Q: The target is the archaeal sulfur reduction protein DsrE, or possibly one domain of it: MKGKEEYIAVVAKDVESQFEALRVALGAVLEEHKSDLYILNHELDFDYMKKICDDCPEEFEDNLEFLTDMRGHLYSNVKENEKYNFTTLSMDEIMKKLKEYNVVIPY

The starting binder is a nanobody: EVQLVESGGGLVQAGGSLGLSCSASGLESKPLARGWYRQAPGKQREFVARILSSGRTDYADTVKGRFTISRDNAKNTVYLQMNSLKPEDTAVYYCSSFASSFRRYWGQGTLVTVSS

The predicted pose of the binder on its target:
Amino acid sequence: MKGKEEYIAVVAKDVESQFEALRVALGAVLEEHKSDLYILNHELDFDYMKKICDDCPEEFEDNLEFLTDMRGHLYSNVKENEKYNFTTLSMDEIMKKLKEYNVVIPY
Amino acid sequence: EVQLVESGGGLVQAGGSLGLSCSASGLESKPLARGWYRQAPGKQREFVARILSSGRTDYADTVKGRFTISRDNAKNTVYLQMNSLKPEDTAVYYCSSFASSFRRYWGQGTLVTVSS
């Protein structure tokens, strides 16, 4: 595989961070970087998003789709997130993959 | 209220050309992205082409070299020029815009039928 492309990983570690993490990943791909989203240790919580705004759950799903349209990847260590097209990886695999990015943005 | 309206669909012979347009109302003049998707009978909607606010364009591999996306931000309009059409291009074509609010909007679709 060709080695170093400029890659950004954005990592959400809890429900409170999931929305902002996705927004940051989207910003990166719109600035013509490659950006992947990692959702760690929690299932995506759309009820929490609904508390932020009525349209936030739908916005989040649209944003996930757009990120993958822009060739971003979705990773999680929580199998339940596969219904939103996340790829499930073990924490060990995630930690190895995170070393391959130019920038890792934790939330 | 944001509305996207496609036009230009119709019946065309294989090898022919067709131009689609999509005008937006209630949408900012320079959204983050504008694009075209299509859905053939019995299939999932698939990406066709997009143009970012920066002007960068992207195409699905199946349409590269045959389709061209362009825009006129002053008219709040995105275009899709389709050349060398094939029967497999038959689908309902949807216009899409991704606003600076991170909201995605869709048109109602316009049918393109390519006969052999």

How does it sit?

A: Its three binding loops, CDR1 to CDR3, lie against a largely helical surface. Nanobody Leu32, Ala33, Leu52, Phe98 and Phe102 cover a hydrophobic patch formed by target Leu26, Leu30, Phe66 and Met70. At the acidic rim, the binder's Arg103 and Arg104 form salt bridges, and its framework Tyr37 hydrogen-bonds to target Asp69. Numbering runs sequentially along each chain, without an antibody scheme. All structures and outcomes here are computed predictions, and real binding may differ.

Q: With that design as the baseline, what about leucine 32 to isoleucine, arginine 56 to tyrosine, phenylalanine 98 to tryptophan and arginine 103 to leucine?

A: Leu32 touches target Leu30, Arg56 touches Glu32, Phe98 rests on Leu26 and Phe66, and Arg103 pairs with Asp55. The mutant ranks far worse and cannot be placed reliably. Lost charge pairing may contribute, but the replacements cannot be judged separately.

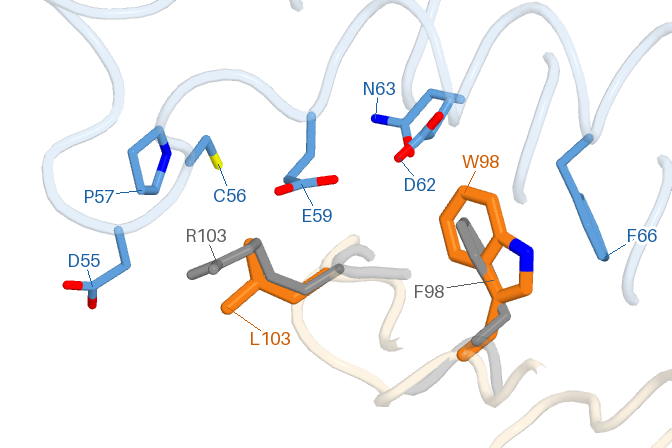
Phenylalanine 98 to tryptophan and arginine 103 to leucine near target Asp55, Glu59 and Phe66, with old side chains gray, new ones orange and target residues blue. Each close-up shows one of several predicted models, with close polar atoms joined by dashes; the discussion ignores those that don't recur across predictions.

Q: And phenylalanine 102 to asparagine?

A: This CDR3 ring lies against target Arg23 and Leu26. The mutant ranks lower, with an uncertain binding position. A small polar amide probably cannot cover the leucine and the arginine's hydrocarbon stem as a ring does.

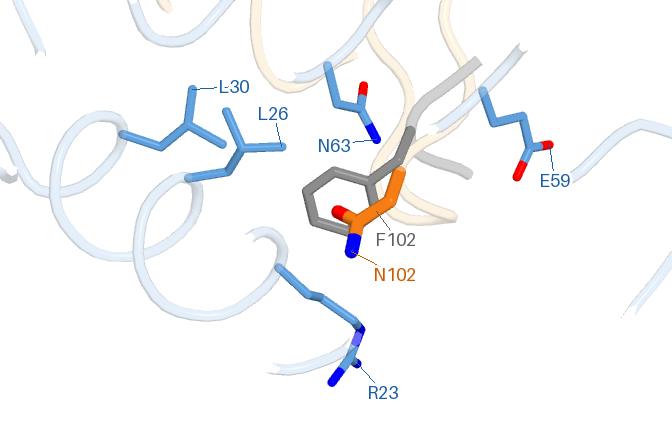
Phenylalanine 102 to asparagine near target Arg23 and Leu26.

Q: What of arginine 50 to glutamate, phenylalanine 98 to histidine, serine 101 to aspartate and arginine 104 to asparagine?

A: Arg50 contacts target Asp69 and Met70, Phe98 covers the hydrophobic patch, Ser101 grazes Arg23 and Glu59, and Arg104 pairs with Glu65 and Asp69. The combination comes out far behind in the prediction, and no dependable arrangement emerges. Making the binder more negative plausibly suits this acidic surface poorly.

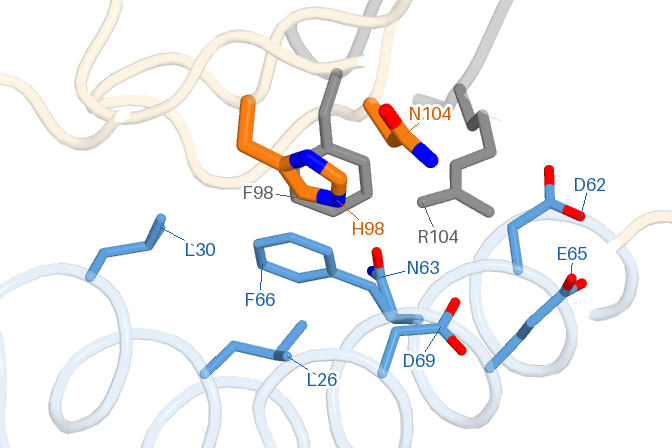
Arginine 104 to asparagine and phenylalanine 98 to histidine near target Glu65, Phe66 and Asp69.

Q: Suppose the only replacement is arginine 50 to asparagine.

A: In CDR2, Arg50 hydrogen-bonds to the backbone of target Asp69 and touches Met70, but lies near the like-charged Arg71. The mutant ranks better and becomes the baseline. Asn50 keeps the Met70 contact, while binder Phe47 gains Asp69, Asp58 gains Met70, and Asp61 forms a salt bridge with Arg71. Removing a bulky, repelling side chain probably lets this edge settle closer.

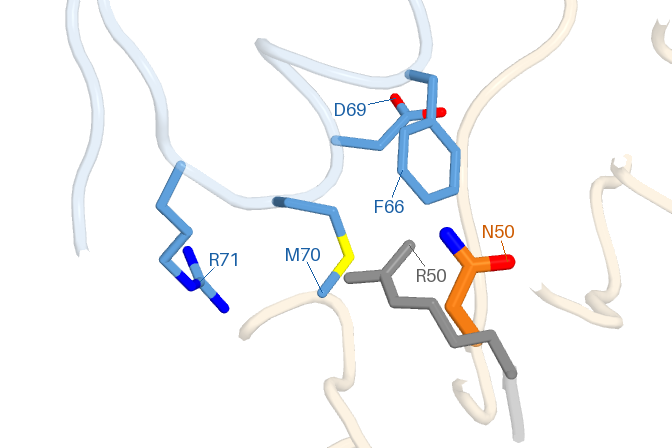
Arginine 50 to asparagine near target Asp69, Met70 and Arg71.

Q: How about leucine 32 to phenylalanine with phenylalanine 98 to tryptophan?

A: Leu32 meets target Leu30, and Phe98 meets Leu26, Asn63 and Phe66. The ranking is about level, so the baseline stays. Phe32 keeps Leu30, and Trp98 hydrogen-bonds to Asn63 but leaves Leu26. Binder Arg104 loses Phe66 and its Asp69 salt bridge, so gains and losses may cancel.

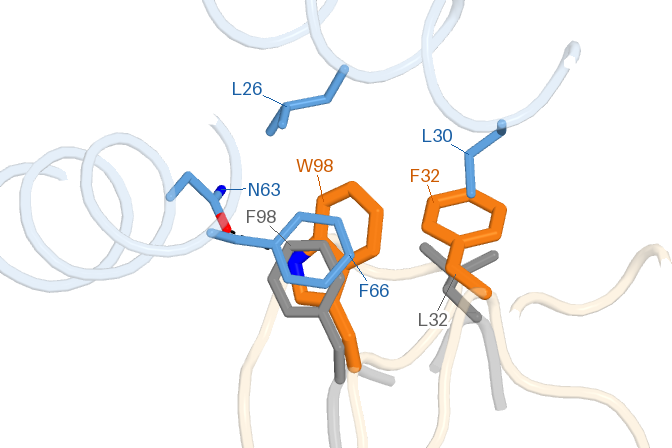
Phenylalanine 98 to tryptophan and leucine 32 to phenylalanine near target Leu30, Asn63 and Phe66.

Q: And asparagine 50 to aspartate, serine 54 to isoleucine, phenylalanine 98 to leucine and arginine 104 to asparagine?

A: Asn50 touches target Met70, Ser54 hydrogen-bonds to Glu32, Phe98 sits on the patch, and Arg104 pairs with Glu65 and Asp69. This is a much poorer predicted binder, whose placement is unresolved. Losing polar partners for the target's acids while adding a negative charge could explain it.

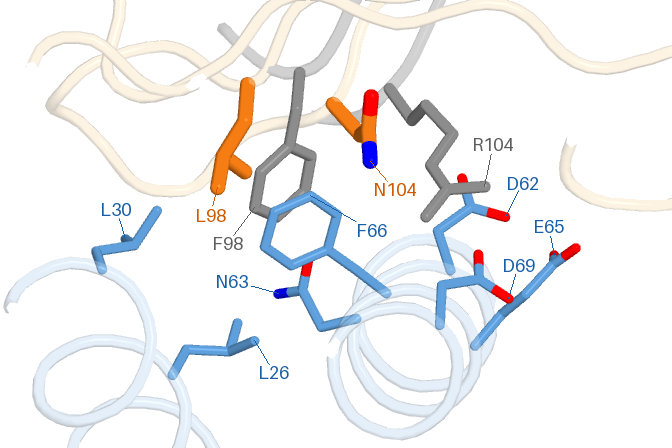
Phenylalanine 98 to leucine and arginine 104 to asparagine near target Glu65, Phe66 and Asp69.

Q: What does serine 54 to arginine do?

A: Ser54 in CDR2 hydrogen-bonds to target Glu32. The replacement is predicted to stabilize the complex and joins the baseline. Arg54 lies along Glu31 and Glu32, forming a salt bridge with Glu31, and binder Arg56 gains a backbone hydrogen bond to Glu32. A long, positive side chain seems to suit these acids, even though binder Arg104 loses its pairing with Asp69.

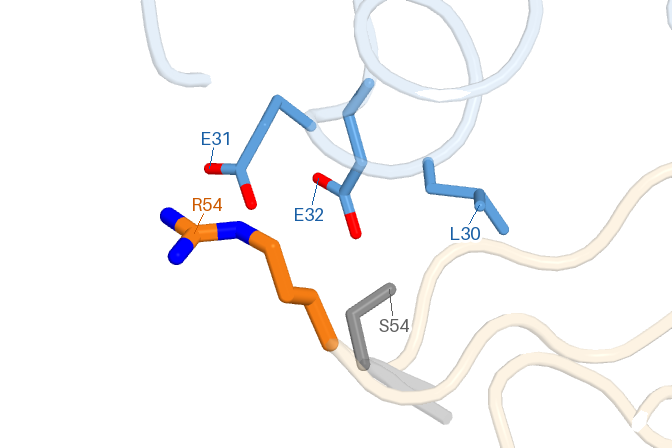
Serine 54 to arginine near target Glu31 and Glu32.

Q: What about leucine 32 to histidine, glycine 55 to glutamine, arginine 56 to lysine and phenylalanine 102 to valine?

A: Leu32 contacts target Leu30, Gly55 brushes Glu32, Arg56 bonds to Glu5 and Glu32, and Phe102 covers Arg23 and Leu26. The mutant ranks far lower. His32 has no lasting contact, Val102 loses Leu26, and Gln55 only skims Glu32. Lys56 keeps the Glu5 salt bridge but loses the hydrogen bonds to Glu32. Leaving both target leucines less covered is a likely cost.

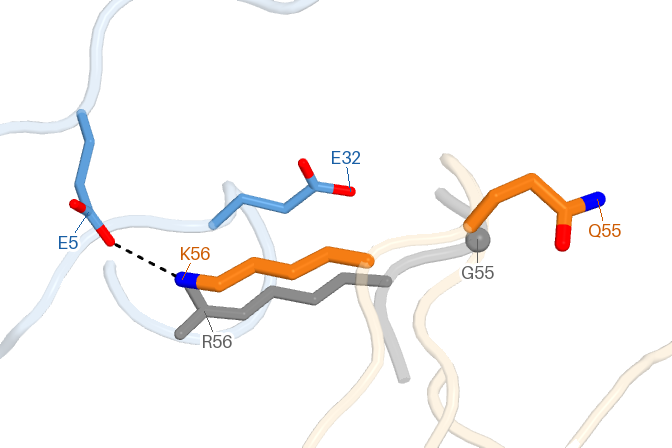
Arginine 56 to lysine and glycine 55 to glutamine near target Glu5 and Glu32.

Q: And phenylalanine 102 to proline?

A: The ring spans target Arg23 and Leu26. Proline comes out behind in the prediction. It retains only Arg23, probably for lack of reach, and may also constrain the loop.

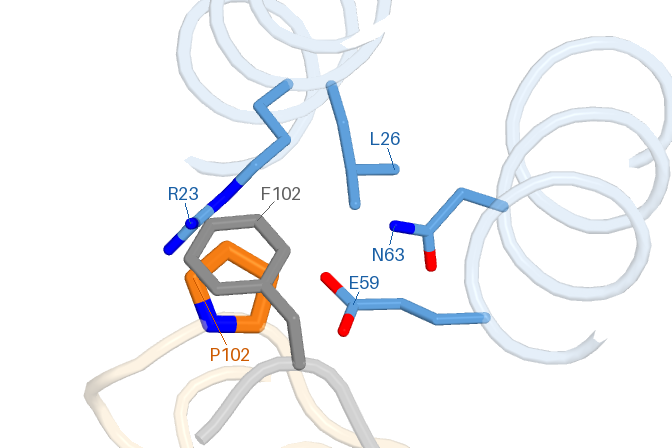
Phenylalanine 102 to proline near target Arg23 and Leu26.

Q: How does leucine 52 to glutamate fare with phenylalanine 98 to methionine?

A: Leu52 lightly touches several target residues, including Leu30, Glu32 and Met70, while Phe98 contacts Asn63 and Phe66. The ranking hardly moves, and the baseline stands. Met98 keeps Phe66, Glu52 sits near the like-charged Glu32, and binder Arg56 loses bonds to Glu5 and Glu32. New contacts from binder Asn50 to Phe66 and from the Phe102 backbone to Asn63 may compensate.

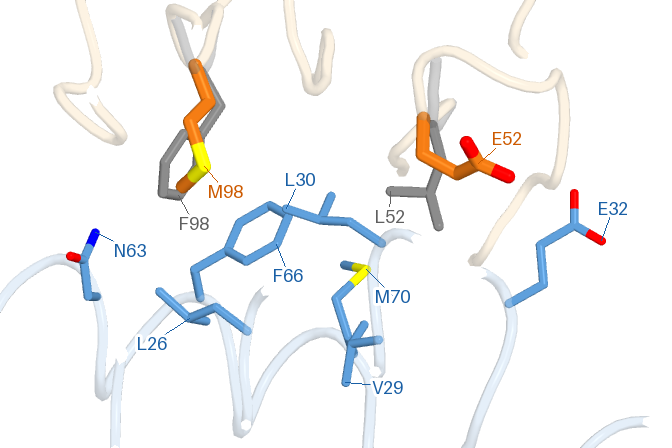
Leucine 52 to glutamate and phenylalanine 98 to methionine near target Glu32, Asn63 and Phe66.

Q: And leucine 32 to glutamine with phenylalanine 98 to aspartate?

A: Leu32 rests on target Leu30, and Phe98 on Asn63 and Phe66. The pair is predicted to destabilize the complex greatly. Gln32 still touches Leu30 and Asp98 still touches Phe66, but burying polar groups against hydrophobic ones, especially a charge, probably costs their hydration with little in return.

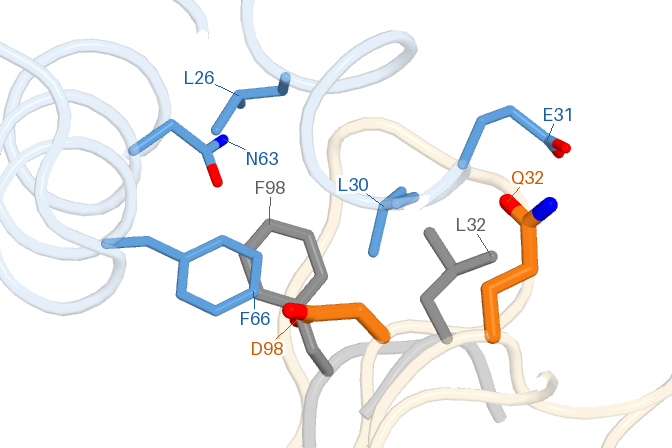
Phenylalanine 98 to aspartate and leucine 32 to glutamine near target Leu30 and Phe66.

Q: What about phenylalanine 102 to valine by itself?

A: Phe102 lies on target Arg23 and Leu26. The mutant ranks worse. Val102 touches both, and binder Phe98 gains Leu26, so the contacts alone do not explain it. Valine may simply bury less surface than a ring.

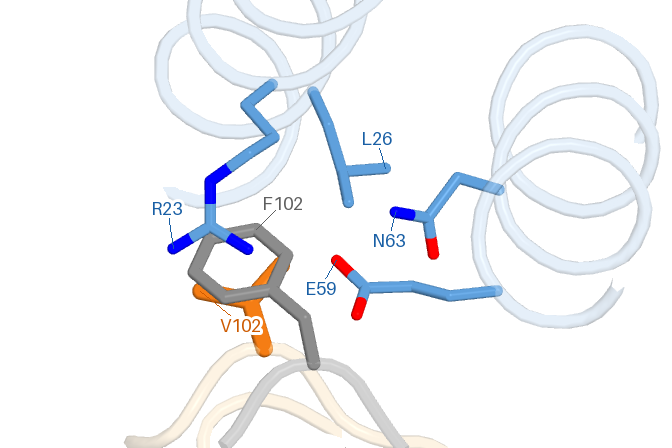
Phenylalanine 102 to valine near target Arg23 and Leu26.

Q: Consider glycine 55 to asparagine, aspartate 58 to asparagine, phenylalanine 98 to serine and arginine 104 to histidine.

A: Gly55 grazes target Glu32, Asp58 touches Met70, Phe98 meets Asn63 and Phe66, and Arg104 now pairs with Asp62 and Glu65. The mutant falls far behind in the prediction, with no trustworthy placement. Giving up hydrophobic cover and salt bridges together is a plausible cause.

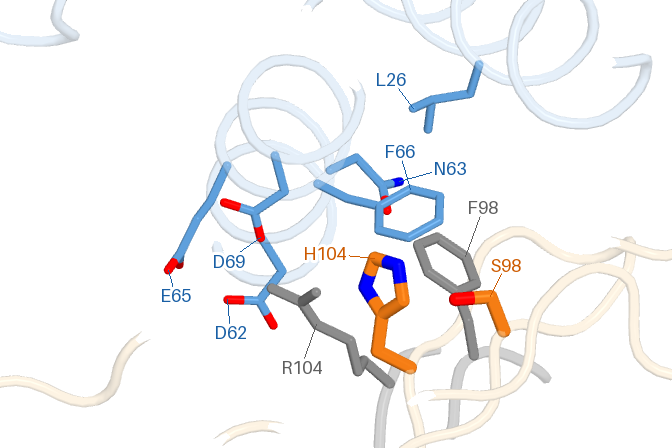
Arginine 104 to histidine and phenylalanine 98 to serine near target Asp62, Glu65 and Phe66.

Q: What about lysine 30 to glutamate with phenylalanine 102 to tyrosine?

A: Lys30 in CDR1 has no stable contact, and Phe102 covers target Arg23 and Leu26. This is a better predicted binder, and both replacements enter the baseline. Tyr102 keeps those partners and adds target Leu30, while binder Glu30 stays uninvolved. Wider aromatic coverage is the likelier explanation, though neither replacement is tested alone.

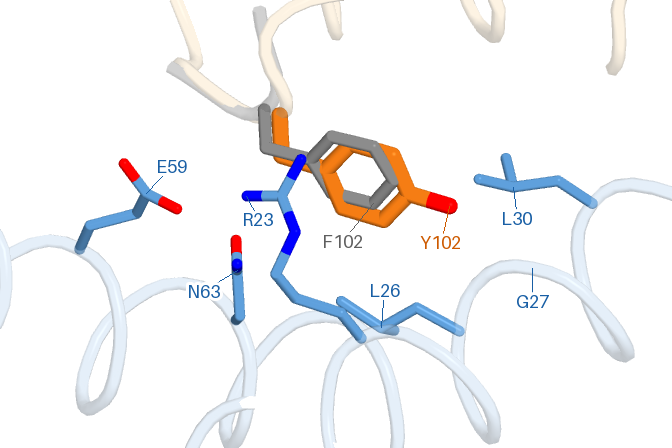
Phenylalanine 102 to tyrosine near target Arg23, Leu26 and Leu30.

Q: And arginine 103 to lysine?

A: In this baseline, Arg103 makes no consistent contact. The ranking is essentially unchanged, so arginine stays. Lys103 just reaches target Asp55 and Glu59, and probably offers much the same loosely held positive charge.

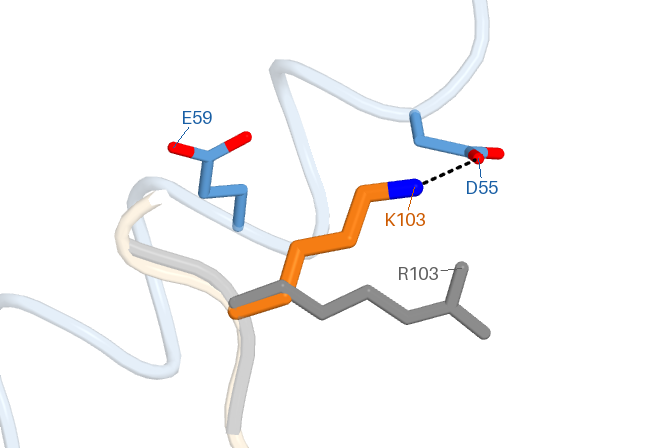
Arginine 103 to lysine near target Asp55 and Glu59.

Q: What of aspartate 58 to glutamate, tyrosine 59 to asparagine, phenylalanine 98 to leucine and alanine 99 to leucine?

A: Asp58 touches target Met70, Tyr59 makes a backbone hydrogen bond to Arg71, Phe98 rests on Phe66, and Ala99 has no regular partner. The mutant ranks higher and is the new baseline. The longer Glu58 adds a salt bridge to Arg71, Asn59 keeps the backbone bond, Leu98 spans Leu30 and Phe66, and Leu99 remains free. Binder Leu52 gains Met70 as Phe47 loses it. Charge pairing and a better hydrophobic fit may both help, but the credit cannot be divided.

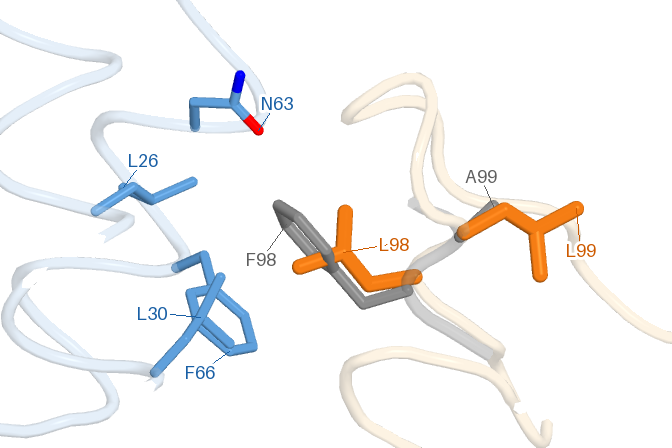
Phenylalanine 98 to leucine and alanine 99 to leucine near target Leu30 and Phe66.

Q: What happens with arginine 56 to glycine?

A: Arg56 lies against target Glu32 and hydrogen-bonds to it through the backbone. The mutant ranks about the same and is not adopted. Gly56 preserves that bond, suggesting the side chain adds little, although binder Leu98 loses target Leu30.

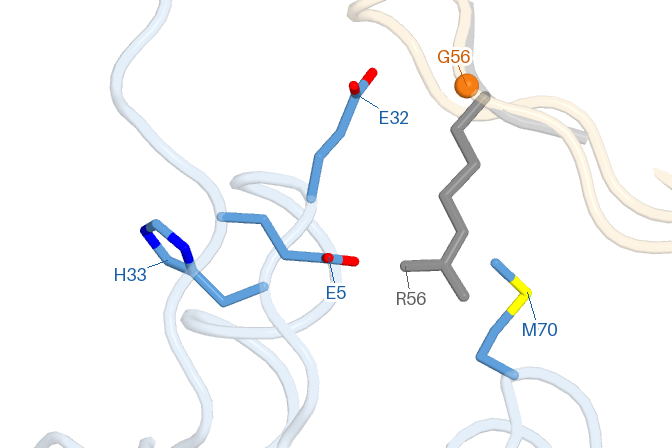
Arginine 56 to glycine near target Glu32.

Q: And arginine 56 to phenylalanine?

A: The same contacts with target Glu32 are at stake. The prediction is again level, and the baseline holds. Phe56 keeps them and adds Met70, while binder Arg54 lies less closely against Glu31. The backbone bond, common to all three residues, seems to matter more than the side chain.

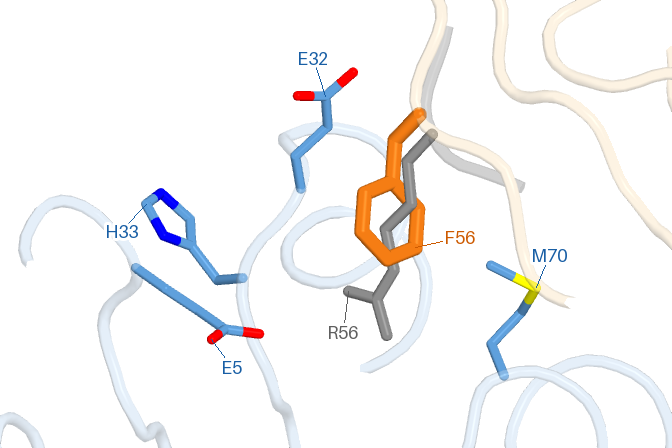
Arginine 56 to phenylalanine near target Glu32 and Met70.

Q: What about leucine 98 to threonine?

A: Leu98 spans target Leu30 and Phe66. Threonine gives a poorer predicted binder. It only brushes Phe66, and is probably too short and polar to fill the space.

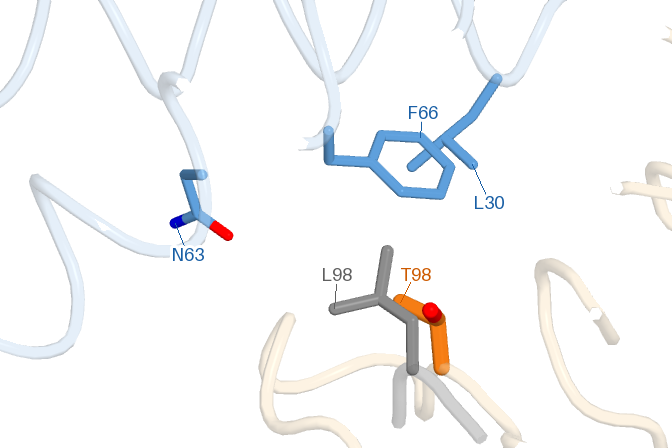
Leucine 98 to threonine near target Leu30 and Phe66.

Q: Which design is best overall?

A: The baseline carrying Glu30, Asn50, Arg54, Glu58, Asn59, Leu98, Leu99 and Tyr102 ranks far better than the start, and its interface is predicted with confidence.

Its sequence is: EVQLVESGGGLVQAGGSLGLSCSASGLESEPLARGWYRQAPGKQREFVANILSRGRTENADTVKGRFTISRDNAKNTVYLQMNSLKPEDTAVYYCSSLLSSYRRYWGQGTLVTVSS

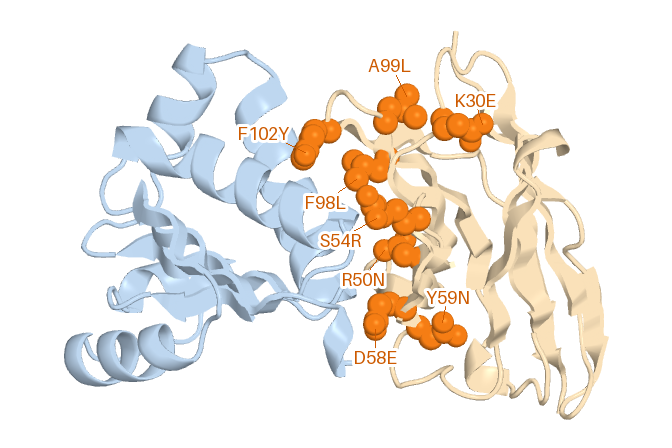
The whole final complex, with the target pale blue, the binder pale orange and side chains that differ from the start as orange spheres.

Q: What does this target want from a binder?

A: The predictions favor hydrophobic cover over target Leu26, Leu30, Phe66 and Met70, with complementary charges around it. Binder position 102 does best with an aromatic ring, and position 98 with a sizeable hydrophobic side chain such as leucine. Binder Leu32, Ala33 and Leu52 complete the cover.

At the rim, they favor arginine at binder position 54 for target Glu31, and neutral asparagine over arginine at 50. Binder Glu58 and Asp61 pair with target Arg71, and Tyr37 bonds to Asp69. In the final model, binder Arg103 pairs with target Asp55 and Glu59, and Arg104 with Glu65. Lysine serves equally at 103, and position 56 tolerates very different side chains.

The predictions disfavor small or strongly polar side chains at binder positions 98 and 102. Polar replacements at 32 and removal of Arg104 also warrant caution, though they appear only alongside other changes, in mutants that rank far lower.